# A nanobody against a Pseudoalteromonas DUF6916 protein

The binder covers a stretch of β-strands and adjoining loops on its target, a DUF6916 family protein from Pseudoalteromonas. The surface mixes aromatic and aliphatic side chains with polar groups and accessible backbone. The binder is a 112-residue nanobody, numbered sequentially along its chain.

Target: MDILKREEIDSLINENLILIDPEGTQVELKVVEVESTILNGDEWDSFHVILEGTEAFHVPQGTYKFAHEKLGEIDMFMSPNSQTEYEIVVSRKRDA

Starting nanobody: EVQLVESGGGLVQAGGSLRLSCVASGITLDYGLLAWYRQPPGNERDWVATIFIDRTYYADSVKGRFTVSRDNAKNTLYLQMNSLEPEDTATYYCWDQAEQIWGQGTLVTVSS

In silico complex, binder last:
Amino acid sequence: MDILKREEIDSLINENLILIDPEGTQVELKVVEVESTILNGDEWDSFHVILEGTEAFHVPQGTYKFAHEKLGEIDMFMSPNSQTEYEIVVSRKRDA
Amino acid sequence: EVQLVESGGGLVQAGGSLRLSCVASGITLDYGLLAWYRQPPGNERDWVATIFIDRTYYADSVKGRFTVSRDNAKNTLYLQMNSLEPEDTATYYCWDQAEQIWGQGTLVTVSS
Repeated sequence: MDILKREEIDSLINENLILIDPEGTQVELKVVEVESTILNGDEWDSFHVILEGTEAFHVPQGTYKFAHEKLGEIDMFMSPNSQTEYEIVVSRKRDA
Repeated sequence: EVQLVESGGGLVQAGGSLRLSCVASGITLDYGLLAWYRQPPGNERDWVATIFIDRTYYADSVKGRFTVSRDNAKNTLYLQMNSLEPEDTATYYCWDQAEQIWGQGTLVTVSS
């Protein structure tokens, strides 16, 4: 049921999400950007979320649980763009 | 209703190959973010591979041996598993990120 919605994540810019790995380790990642991808259009709702961590840790690509009081918990795939920057892509077919 | 149904699991000898399928109904997979997971006996569910459009991502343990792909005309996600090892024994699940849904799983057993 829980689908990450553009308007919800837009409201969280500059706030931290808690990333929880399968072993229960938690790190904070700050939401710094939410933008539509080139796929966004009449058929697909597509956007990416840029998250920023710190030099103290690095999260490898994979699916993780993300938590925030406004979102609850949701599983999302995340890939690193650099040592401290990460990207989540949401892509969903729009209703006809 | 939205469903994902895996198939293609079975018993295979180490070094062998197997192709898993995940057929979707009630959703279109075309440009969605889709993934395979596996749950070894007595362990937690681990991420295996992800596909988004033409981009693919793999866990280090399967990189070079497994290939994820998608056939949009058949609304089906595939996992080609080569050079199988006993540690690859697990129930394999497909996952759709947008709908946050899992399939029922298909068991792969790799014997030495």

All structures and binding changes here come from computer evaluation of predicted interfaces, not from measurement. Each step makes one or more swaps in the parent sequence, meaning the best nanobody so far, and is compared with it.

## 1. Y31G

Y31, in CDR1, lies against target L39 and W44, and its backbone hydrogen-bonds to target S91. The swap to glycine is expected to help, and is carried forward. G31 keeps the hydrogen bond and gives up the packing. Less bulk or a more flexible backbone may let the loop settle better.

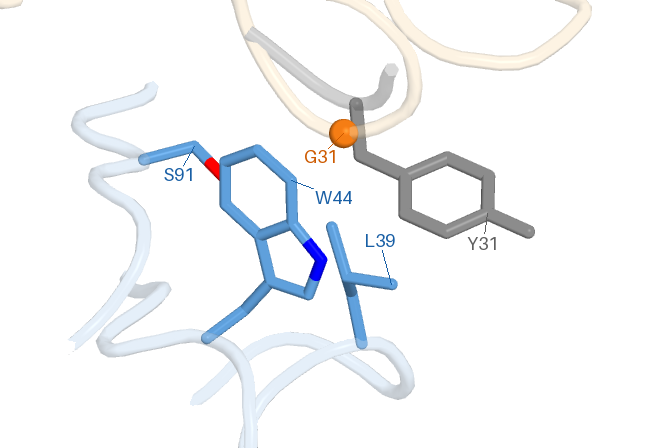
Y31G with target L39, W44 and S91; close-ups show the old side chain in gray, the new one in orange and target residues in blue. Throughout, dashed lines are the polar contacts of just the one model drawn; the text counts only contacts that most of the models share.

## 2. T28M and L33W

In CDR1, T28 only grazes target W44 and K93, while L33 rests on target F77. The pair comes out far behind in the prediction, with no reliable binding pose. Tryptophan may be too large beside F77, but the swaps cannot be separated.

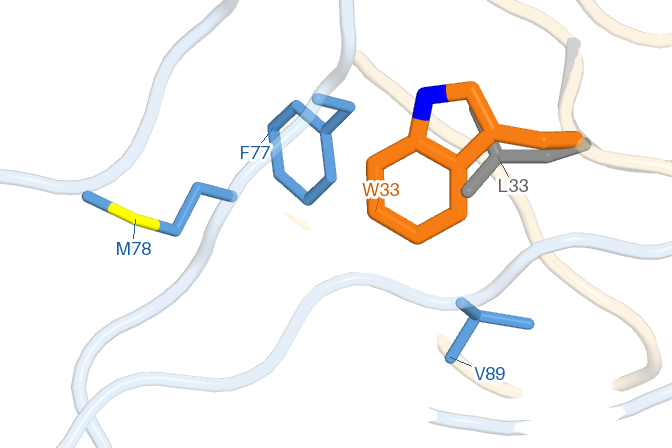
L33W overlaid on the parent's pose, with target F77, M78 and V89.

## 3. D30E and Y57V

D30, in CDR1, brushes target W44, and Y57, in CDR2, covers target Q61, F77 and S79. Together the swaps are expected to hurt. E30 remains peripheral and V57 no longer reaches S79. Binder R55 also loses its salt bridge to target E87, and binder Y58 its backbone bond to Q61. The disruption in CDR2 suggests the valine, without isolating it.

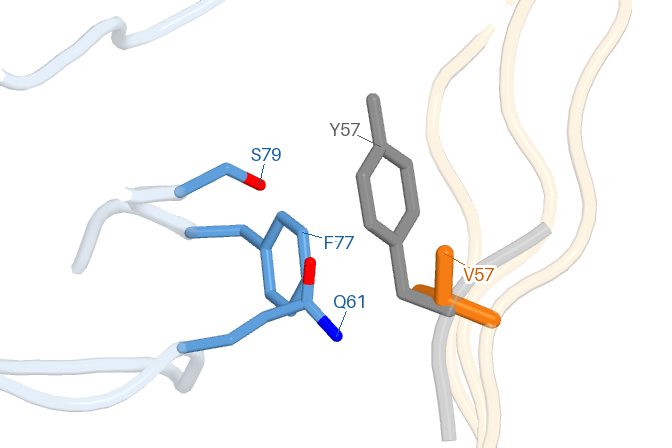
Y57V with target Q61, F77 and S79.

## 4. T50N

T50, in CDR2, sits against target F77. Asparagine here is expected to hurt badly. N50 still meets the ring, and binder Q97 and A98 gain contacts, but binder L33 leaves F77 while G31 and F52 let go of target S91. A polar amide probably suits this aromatic neighbor poorly.

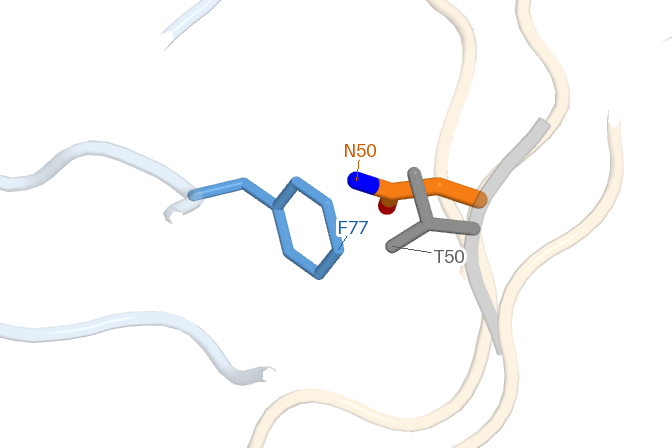
T50N with target F77.

## 5. Y58F

Y58, in CDR2, hydrogen-bonds to target Q61 through its backbone. Phenylalanine comes out about level in the prediction, and the parent sequence stands. The bond persists, so the tyrosine hydroxyl appears dispensable.

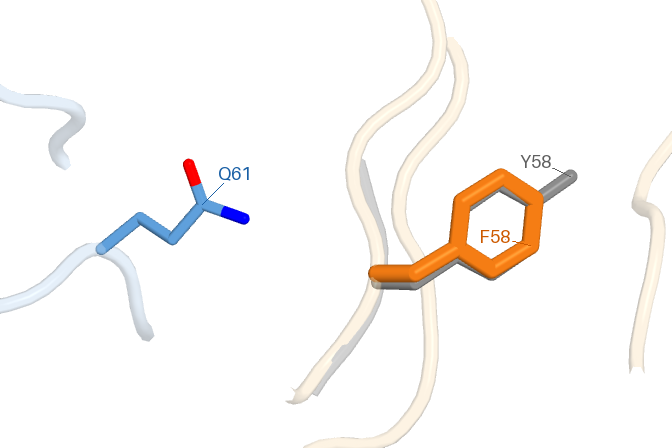
Y58F with target Q61.

## 6. Y57L

Binder Y57 spans target Q61, F77 and S79. With leucine, the design falls far behind in the prediction. L57 touches only F77, binder F52 leaves target S91, and the salt bridge from binder R55 breaks again. Framework Y37 gains a bond to the backbone of target T63, but hydrophobicity alone seems unable to replace the broad ring.

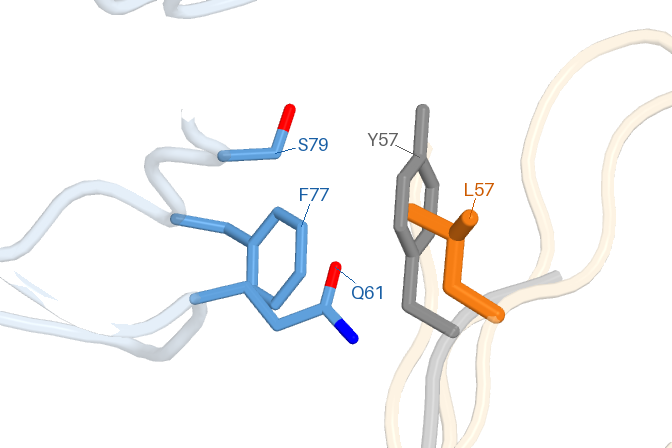
Y57L with target Q61, F77 and S79.

## 7. G31K

Binder G31 contributes a backbone hydrogen bond to target S91. A lysine is expected to hurt considerably. K31 reaches target L39 but loses that bond, and despite gains elsewhere, binder L33, Y37 and F52 each lose a packing contact. Since glycine also beats tyrosine, this position probably does best without bulk.

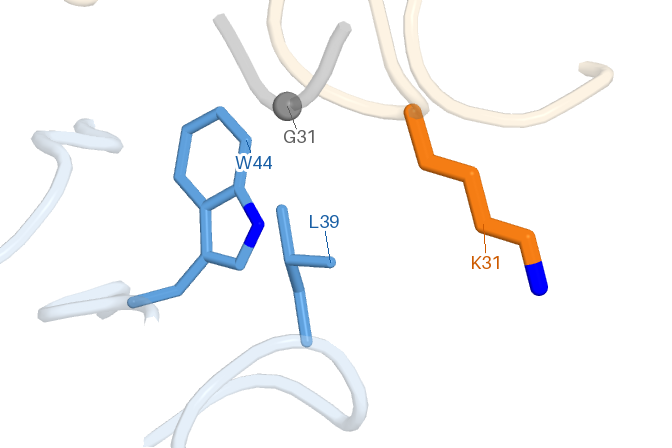
G31K with target L39 and W44.

## 8. F52Y

F52, in CDR2, nestles against target L39, V89 and S91. Tyrosine comes out behind in the prediction. Y52 hydrogen-bonds to target S46 but retains only V89 of its former partners. Accommodating the hydroxyl probably pulls the ring from its largely nonpolar seat.

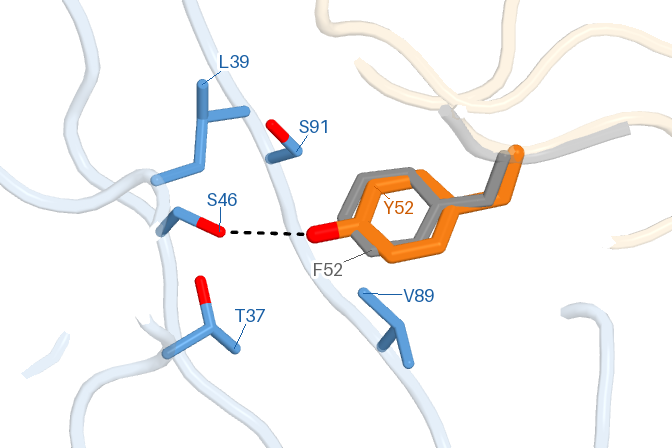
F52Y with target T37, L39, S46, V89 and S91.

## 9. T50K

Binder T50 contacts target F77. The lysine variant is expected to hurt severely, and yields no dependable pose. Burying a charge against this nonpolar ring is a plausible cause.

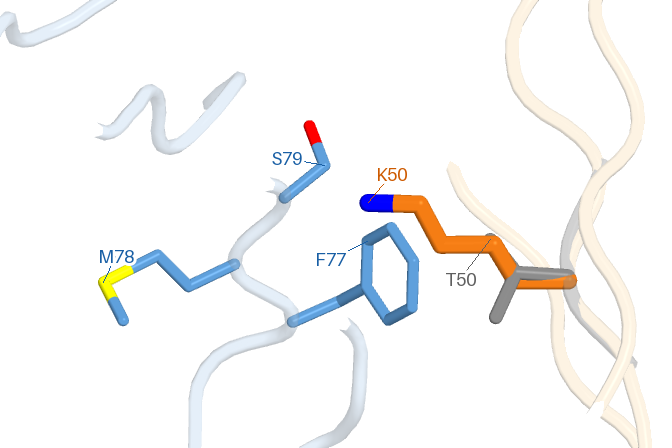
T50K overlaid on the parent's pose, with target F77, M78 and S79.

## 10. T50S

Serine removes just a methyl group from binder T50, beside target F77. The prediction puts it far behind, again without a trustworthy pose. Alongside asparagine and lysine, this suggests that position 50 needs nonpolar surface against the ring.

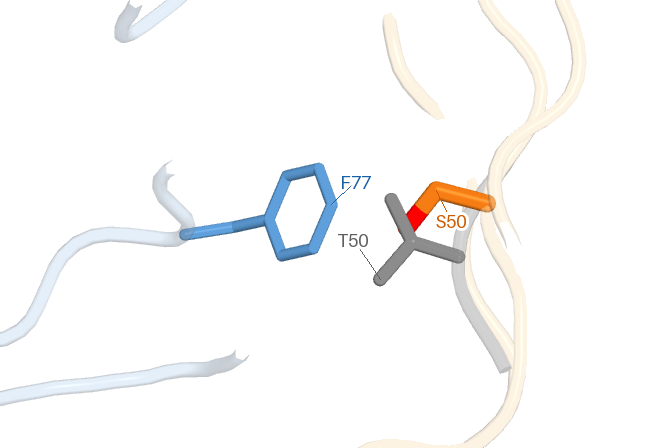
T50S with target F77.

## 11. Q97P

Q97, in CDR3, lies on target M76 and hydrogen-bonds to the backbone of target F77 and V89. Proline is expected to hurt greatly, and the complex cannot be placed with confidence. It has no hydrogen-bond donor and restricts the loop, either of which could undo this anchor.

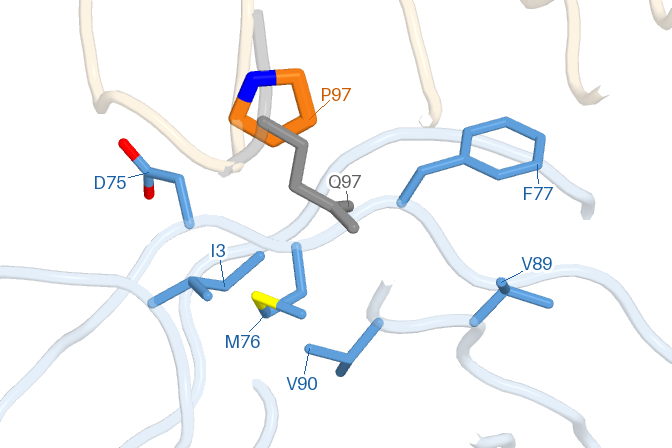
Q97P overlaid on the parent's pose, with target I3, D75, M76, F77, V89 and V90.

## 12. R55N

R55, in CDR2, forms a salt bridge with target E87. Asparagine leaves the design behind in the prediction. Shorter and uncharged, N55 finds no lasting partner, and binder G31, L33 and F52 lose contacts too. Binder D30 engages target W44 and K93 but approaches the like-charged E43. The lost charge pair probably helps hold CDR2 in place.

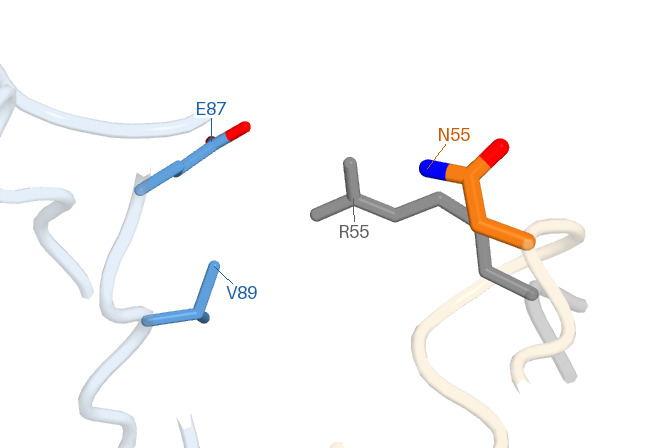
R55N with target E87 and V89.

## 13. T50F and Y58Q

Binder T50 touches target F77, and the backbone of binder Y58 bonds to target Q61. This pair comes out ahead in the prediction and enters the parent sequence. F50 covers both target T63 and F77, while Q58 preserves the backbone bond.

The surroundings adjust: binder W47 gains T63, W95 gains target M1, and Q97 bonds to the backbone of target S91. In exchange, binder G31 loses its bond to S91, L33 leaves F77, and Y37 loses its bond to T63. A larger nonpolar surface at 50 fits the earlier results, although neither swap is tested alone.

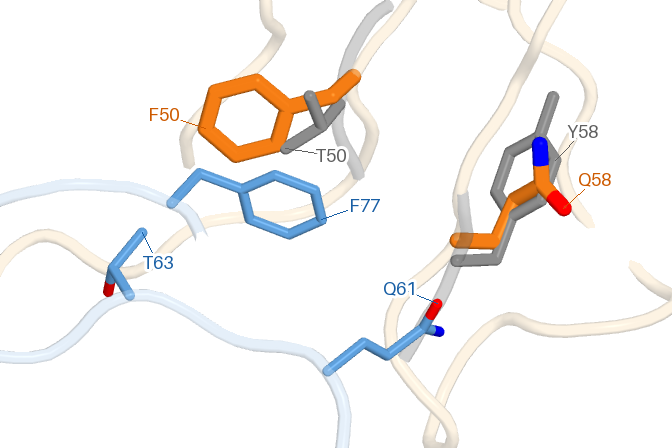
T50F and Y58Q with target Q61, T63 and F77.

## 14. F52Y and R55H

Binder F52 now rests on target T37, L39 and V89, and binder R55 still pairs with target E87. The two swaps are expected to hurt sharply, and no convincing pose emerges. The added hydroxyl may disturb the packing, and histidine, short and mostly neutral, probably cannot maintain the salt bridge.

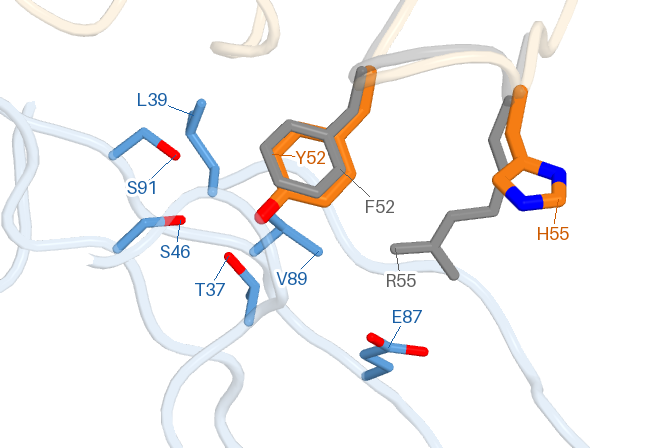
F52Y and R55H overlaid on the parent's pose, with target T37, L39, S46, E87, V89 and S91.

## 15. Y57S

In this parent sequence, Y57 lies across target F77 and S79. Serine lands far behind in the prediction, with the pose unresolved. As with valine and leucine, losing the reach of the aromatic ring is the likely cost.

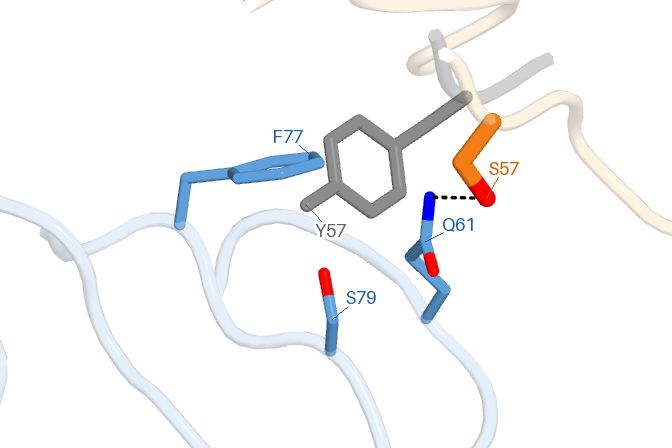
Y57S with target Q61, F77 and S79.

## 16. L33M and F52I

Binder L33 now only skims target V89 and S91, while binder F52 contacts target T37, L39 and V89. The combination is expected to hurt. M33 reaches target I3, V90 and S91, and I52 sits on target F77 and V89. The pose shifts: binder G31 and I53 gain contacts, but W47 and F50 leave target T63 and W95 leaves target M1. The new packing apparently fails to repay those losses, and either swap could be responsible.

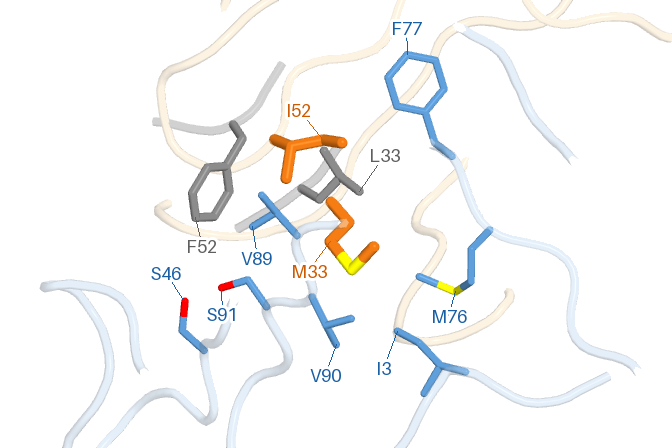
L33M and F52I with target I3, S46, M76, F77, V89, V90 and S91.

## 17. F52Y

Tyrosine alone replaces binder F52, whose partners are target T37, L39 and V89. It comes out far behind in the prediction and gives no credible pose. This swap is therefore enough to account for step 14, and the hydroxyl appears unwelcome in both backgrounds tested.

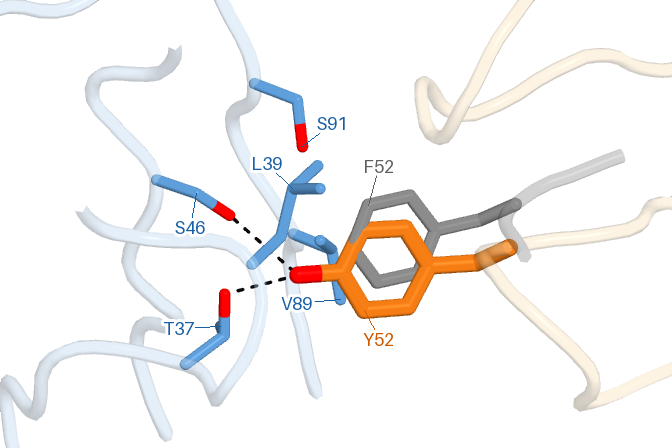
F52Y with target T37, L39, S46, V89 and S91.

## 18. A98S

A98, in CDR3, leans on target W44. Serine is expected to help, and is kept. S98 retains that contact and hydrogen-bonds to the backbone of target K93, while the backbone of binder T28 also bonds to K93. A small hydroxyl seems to add a polar link without crowding the tryptophan.

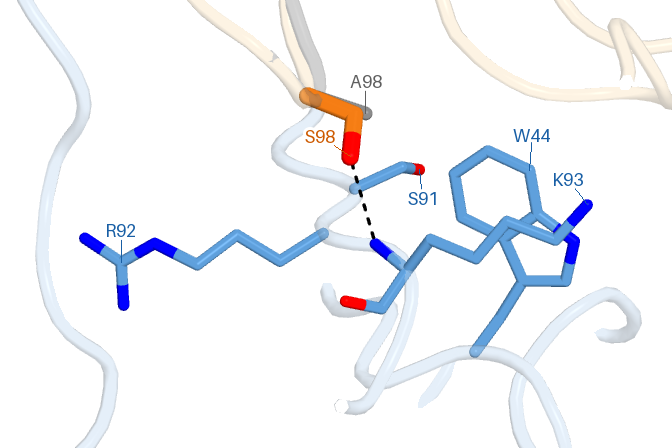
A98S with target W44, S91, R92 and K93.

## The resulting design

The best design carries Y31G, T50F, Y58Q and A98S. It comes out far ahead of the start in the prediction, with a confidently modelled interface.

Final nanobody: EVQLVESGGGLVQAGGSLRLSCVASGITLDGGLLAWYRQPPGNERDWVAFIFIDRTYQADSVKGRFTVSRDNAKNTLYLQMNSLEPEDTATYYCWDQSEQIWGQGTLVTVSS

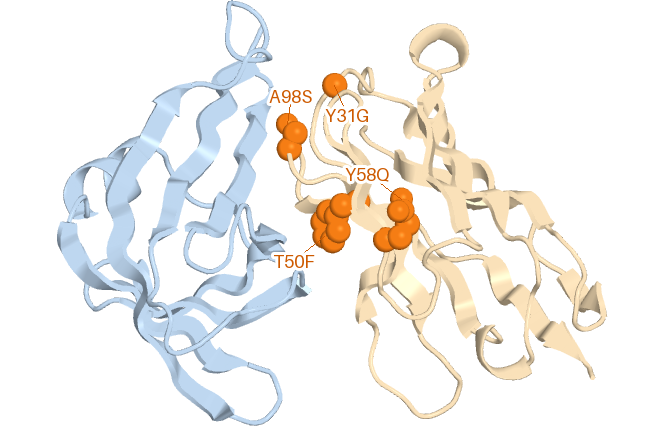
The final complex, with the target in pale blue, the binder in pale orange and side chains that differ from the start as orange spheres.

## What this target wants

The predictions favor aromatic cover around target F77, supplied by binder W47, F50 and Y57. Polar replacements at 50 and smaller, nonaromatic ones at 57 fare poorly. Against target T37, L39 and V89 they favor phenylalanine at binder 52, where even an added hydroxyl is best avoided.

Around this core, they favor arginine at binder 55 for target E87, and hydrogen-bond donors in CDR3: Q97 for the backbone of target V89 and S91, and a small serine at 98 for that of K93. Proline at 97 is disfavored. Binder 58 binds through its backbone and appears tolerant, while 31 does best as glycine among the residues tried. A new contact is expected to pay only when it leaves the aromatic core and these polar anchors in place.